Q: What chemical problem does this site pose for a nanobody?

A: The target, a transglycosylase SLT domain-containing protein from the Terrabacteria group, presents helices and loops where aromatic and other nonpolar groups lie beside polar ones. A binder must cover the former without stranding the latter, which lose their hydrogen bonds to water. Everything said here about binding comes from computed structures, not measurements.

Q: The target sequence is: MQDLIRGAFQPLGDGAVNWAEKIAWCESRYDPNAVNSESDAAGLFQFLPSTWAGTPFASASPFDPSANAHAAAWLLQTYGPNQWECNGVVSG

The starting nanobody, numbered sequentially along its chain, is: QVQLVESGGGLVQPRGSLRLSCAASGFTVGRYFTSWYRQAPGKEREMVSTIVPNGDYTNYSDSVKGRFTISRDNAKNTVYLHMNSLKPEDTAVYYCNANLPGGSPWGQGTQVTVSS

Predicted complex (target, then binder):
């Protein structure tokens, strides 16, 4: 799972790769099938259904780890890290 | 200044093919996600296809999967949409856009018309 995350975030730089590894662990413990029963957040980076629908990966499953990781890289590059609750934990 | 220029549209028969081009200037296209969108009259703009910065992952809307292929030529700073098996439902203005911080402007697009 970490190699997949690294590949998806490498174009954004080593800082983004390191950040993404920490975020994915905090959000899902690297489980591509994770679901939050309260929010329906799904997959490796715990996308809310409404957030997922707004990405250019909406036609793919949020449980596909490649699609999920690339959507997260897209979201980070587009809107920054504050889209994830765990950002407050891993960034300090 | 950031600019994306779409070209390659035209009038085509059903089951025909076209290749659209999205020429980028003012930024390196390979460092961003680049997407093709389309908008038919009276409809909202919809995503068609996306290519990731390193190019090793692509995504397609369900309506175009298996018929359209996105690609990129980094040396030309250009993204392409290869459209095969065209249908009248593919008639729209096609736009490309990149996920730059602050956004890239929308261009005029390129018209694709598939005769019925």

The best design so far serves as the template. What does F33Y's aromatic swap in CDR1 do alongside a CDR2 change, as F33->Y + N54->T?

A: The pair is predicted to be neutral, so the template stays. Binder Y33 keeps the phenylalanine's packing on target F57, A73 and W74, and adds packing and hydrogen bonds with target H70. Binder T54 rests on target P11, as the asparagine does. The added contacts bring no clear net gain.

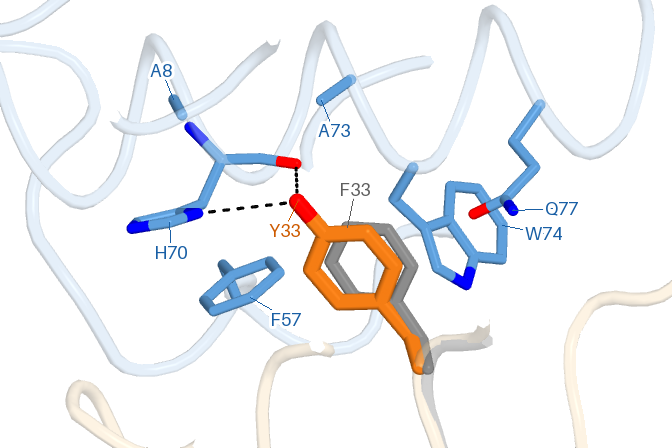
F33->Y near target F57, H70, A73 and W74, with the old side chain gray, the new one orange and target residues blue. In every panel, a dashed line is a polar contact in that particular model; the discussion ignores those that don't recur across predictions.

Q: And F33->Y + V52->S?

A: Computed binding goes up, and this becomes the template. Y33 again hydrogen-bonds to target H70, including its backbone, while CDR2 position 52 goes from packing on that histidine to grazing it. The smaller serine may make room for the tyrosine hydroxyl, but neither substitution is tested alone.

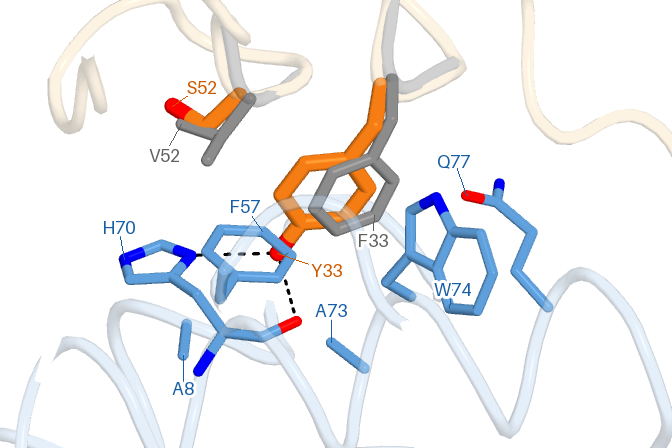
F33->Y + V52->S near target F57, H70 and W74.

Q: What about the binder's Y57->N, in CDR2?

A: The modelled interface deteriorates, so the tyrosine stays. Its ring lies across target F57, S66, A67 and H70, whereas asparagine reaches only H70. A short amide probably cannot cover so broad a patch.

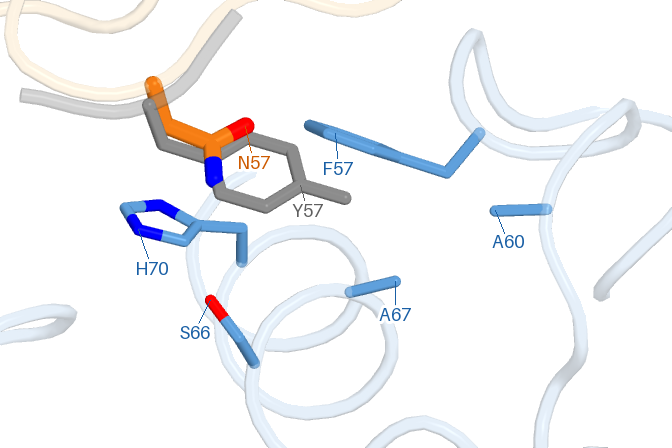
Y57->N near target F57, S66, A67 and H70.

Q: How does Y33->I fare?

A: It is predicted to destabilize the complex greatly and is dropped. No reliable binding arrangement emerges. Isoleucine is nonpolar but has neither the flat ring that meets target F57 and W74 nor a hydroxyl for H70, suggesting that hydrophobicity alone is insufficient.

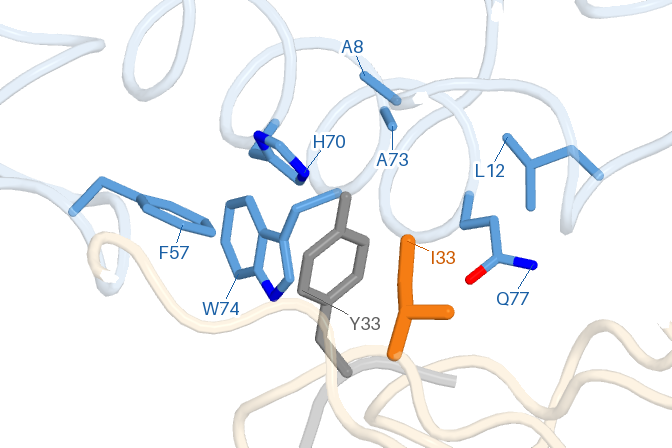
Y33->I near target F57, H70, A73 and W74.

Q: And Y33->I + Y57->L?

A: Computed binding falls far below the template's, and the pair is discarded. Both binder rings that meet target F57 and H70 are gone, and the nanobody's placement is uncertain. Since I33 alone does this much, the leucine's effect is unknown.

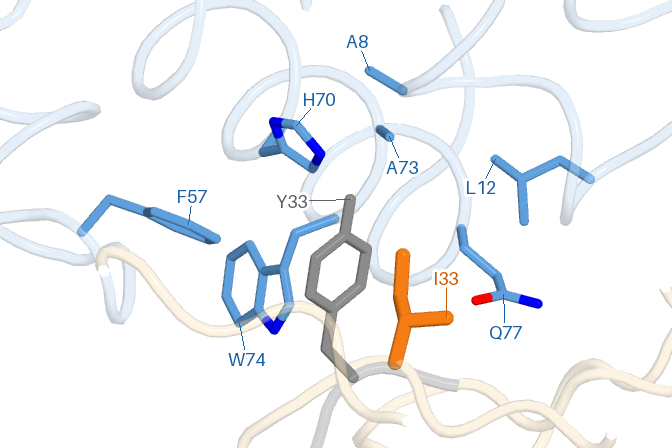
Y33->I near target F57, H70 and W74.

Q: What happens in CDR3 with N99->S?

A: This is predicted to be beneficial and joins the template. The asparagine packs on target W74 and Q77 and hydrogen-bonds to Q77, T78 and the W74 backbone. Serine retains just the W74 packing and the Q77 bond. The contacts do not explain the gain, though a smaller residue may let the loop settle more comfortably.

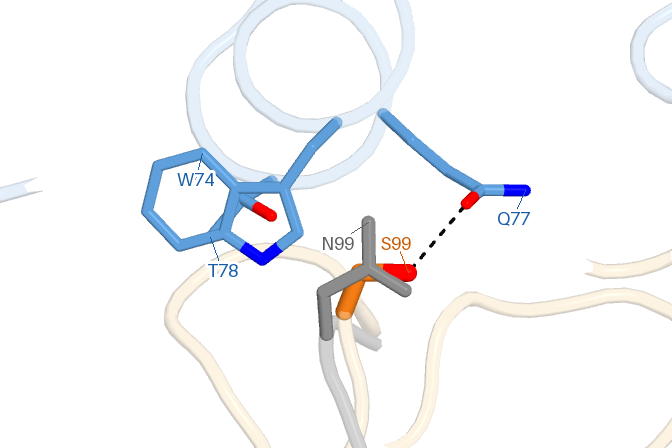
N99->S near target W74, Q77 and T78.

Q: What does the round with S35->T + P101->L give?

A: The modelled interface improves, and both are carried forward. In CDR1, threonine's extra methyl group turns a glancing contact with target P56 into packing. In CDR3, proline only skims target Q77 and T78, while leucine packs on target Y79 and bonds backbone to backbone with Q77. Unlike proline, it has a backbone NH to offer. Either substitution could account for the gain.

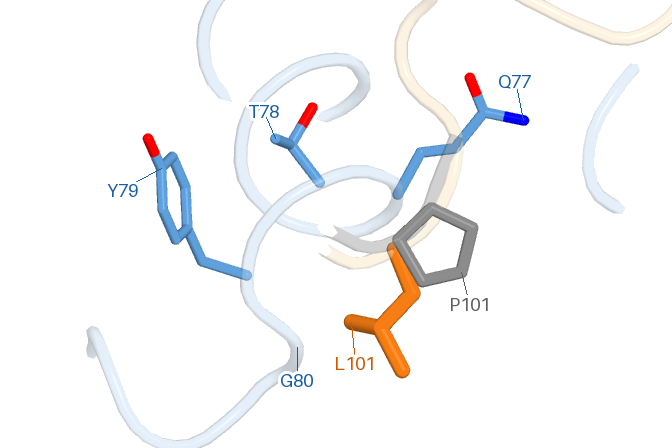
P101->L near target Q77, T78 and Y79.

Q: And Y32->A + L101->E?

A: Computed binding goes down, leaving the template unchanged. In CDR1, alanine gives up most of the tyrosine's contact with target Q77. Glutamate loses the Q77 backbone bond and the packing on target Y79, which plausibly suits a nonpolar partner better. Binder S99 now packs on Q77, but that does not compensate.

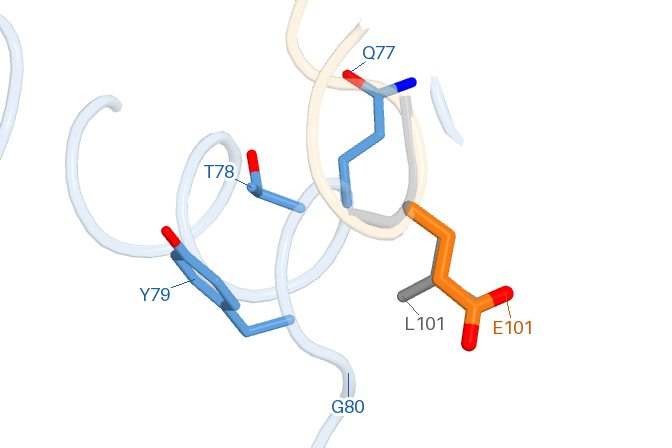
L101->E near target Q77, T78 and Y79.

Q: What about Y33->N + T50->V?

A: The pair is predicted to be strongly deleterious and is not kept. Binder N33 touches only target W74, losing F57, A73 and H70. In CDR2, V50 packs on target P56 and F57 just as threonine does, so the missing ring is the likelier cause.

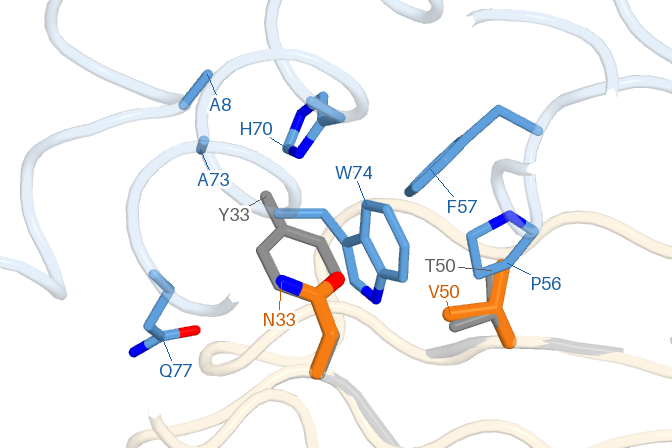
Y33->N + T50->V near target P56, F57, H70 and W74.

Q: How does P53->Y + S99->T turn out?

A: The modelled interface deteriorates sharply, so both are dropped. No dependable arrangement remains to inspect. In the template, CDR2's P53 rests on target P11 and S99 on target W74. Added bulk at either place might disturb the fit.

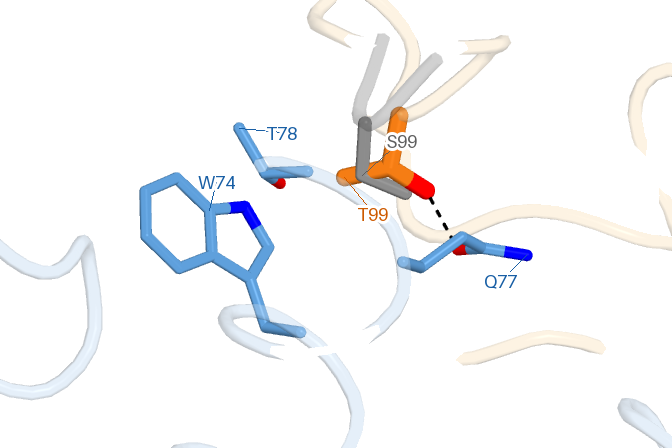
S99->T near target W74, Q77 and T78.

Q: And the binder's P53->L + N59->S?

A: These are predicted to destabilize the complex, and the template holds. Leucine keeps target P11 and also reaches L12. However, CDR2's N59 packs on target F57 and hydrogen-bonds to target S59 and the P56 backbone, all of which serine merely brushes. Its shorter reach may outweigh the added packing.

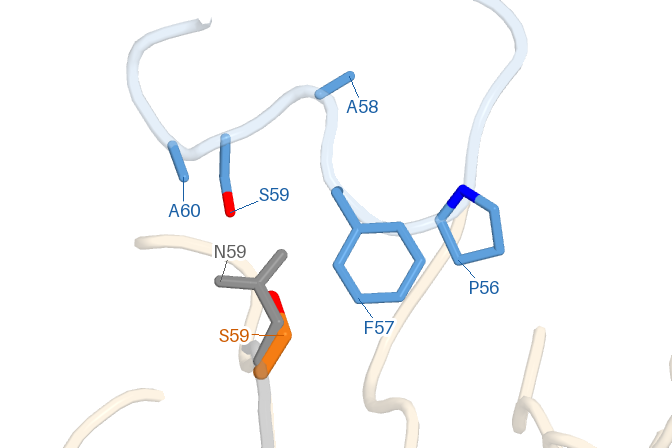
N59->S near target P56, F57 and S59.

Q: What follows from N59->D + S99->T?

A: Computed binding drops steeply, and neither is retained. Aspartate resembles asparagine in shape but cannot donate a hydrogen bond to a backbone carbonyl, and the bonds to target P56 and S59 vanish. Binder T99 keeps serine's contacts and adds packing on target Q77, yet binder L101 loses its backbone bond there. Both changes may contribute.

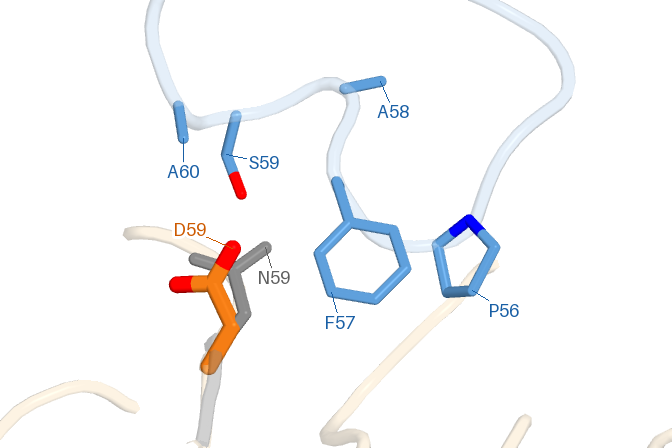
N59->D near target P56, F57, S59 and A60.

Q: And S52->V + S99->D?

A: This round is predicted to be highly deleterious and is set aside. The complex has no trustworthy placement. Valine restores bulk near target H70, and aspartate may bury a charge against target W74. Since V52 coexists with Y33 in the neutral first round, the aspartate is the stronger suspect.

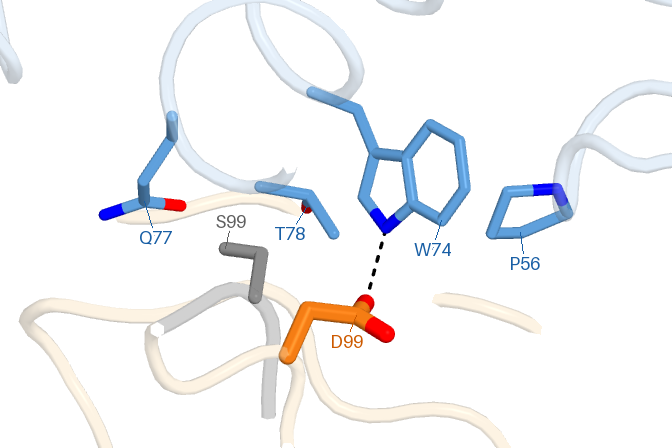
S99->D near target W74, Q77 and T78.

Q: What about S99->Q + G102->I?

A: The modelled interface deteriorates badly, so the template stands. Glutamine makes the same contacts with target W74, Q77 and T78 as the original asparagine. In CDR3, isoleucine packs on W74 but forfeits glycine's backbone bond to T78, and binder L101 loses its hold on target Q77 and Y79. The larger residues probably displace the loop.

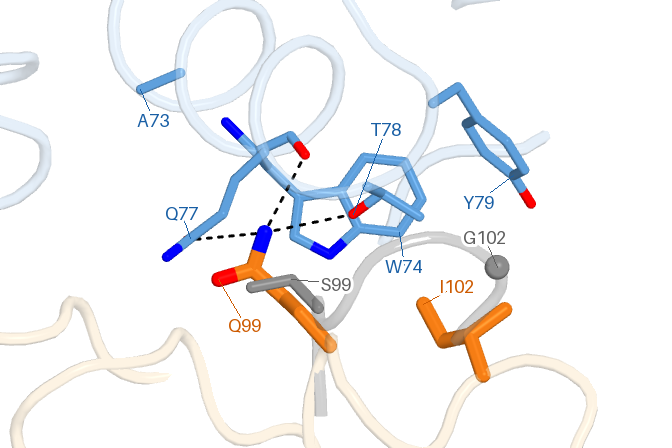
S99->Q + G102->I near target W74, Q77, T78 and Y79.

Q: How does Y33->R do?

A: It is predicted to destabilize the complex severely and is discarded. No credible arrangement is found. Arginine can hydrogen-bond, but a flexible, charged chain seems a poor replacement for a ring among target F57, A73 and W74.

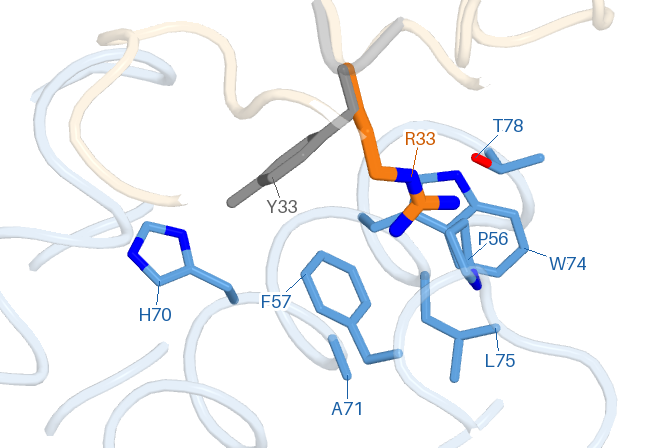
Y33->R, laid onto the earlier design's pose, near target F57, H70 and W74.

Q: And S99->T + L100->F?

A: Computed binding goes down, and the template is kept. T99 again adds packing on target Q77, while CDR3 position 100 goes from skimming Q77 and T78 to having no stable contact. Binder Y33 gains a backbone bond to Q77, but binder Y32 loses its packing there and binder G102 its bond to T78. This suggests an unfavorable shift of the loops.

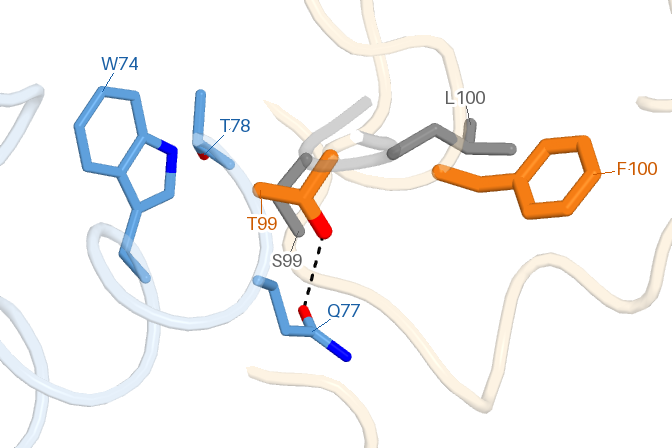
S99->T + L100->F near target W74, Q77 and T78.

Q: What about N59->L + L100->S?

A: The pair is predicted to be deleterious and is not adopted. Binder L59 packs on target F57 and A60 but cannot replace the amide's hydrogen bonds. Position 100 remains marginal as serine, so those lost bonds are the likelier explanation.

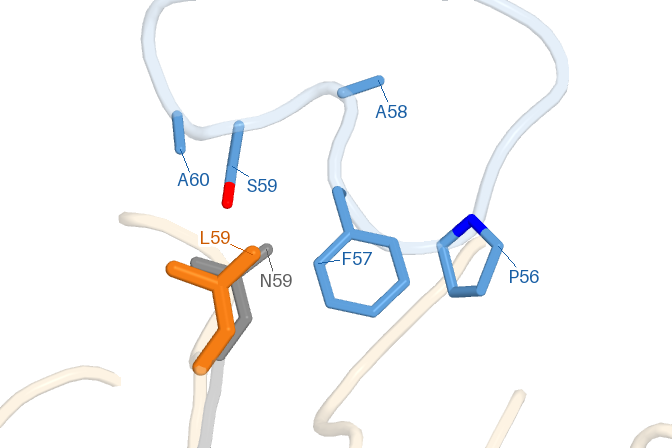
N59->L near target P56, F57, S59 and A60.

Q: Which design is best overall?

A: The template from the seventh round, carrying F33->Y + S35->T + V52->S + N99->S + P101->L. Its modelled interface is confident, and its computed binding is far better than the start's.

Its sequence is: QVQLVESGGGLVQPRGSLRLSCAASGFTVGRYYTTWYRQAPGKEREMVSTISPNGDYTNYSDSVKGRFTISRDNAKNTVYLHMNSLKPEDTAVYYCNASLLGGSPWGQGTQVTVSS

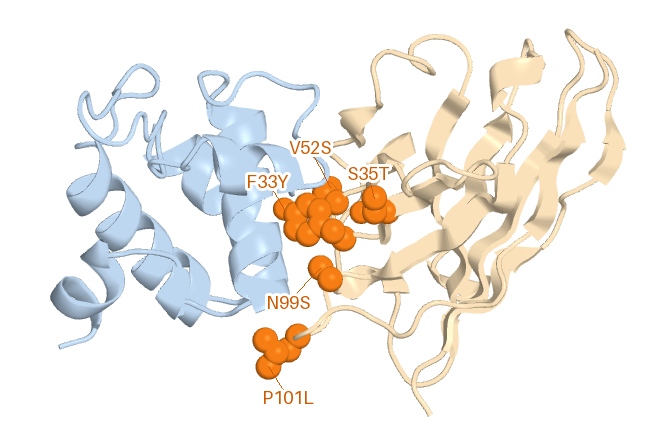
The whole final complex, with the target pale blue, the binder pale orange and side chains that differ from the start as orange spheres.

Q: What does this target want from a binder?

A: The predictions favor tyrosines at binder positions 33 and 57, both covering target F57 and H70, with Y33 also packing on W74 and hydrogen-bonding to H70. They favor a small serine at 99 against target W74 and Q77.

Evidence from paired substitutions is less direct. It supports binder S52 near target H70, T35 on target P56, and the N59 amide bonding to target P56 and S59. It also supports binder Y32, L101 and G102 along target Q77 to Y79, where backbone hydrogen bonds appear important.

The predictions disfavor losing either central tyrosine, replacing the amide at 59, enlarging 99 or 102, and placing charge at 33, 59, 99 or 101. Extra contacts alone do not ensure better computed binding, especially when neighboring ones are lost.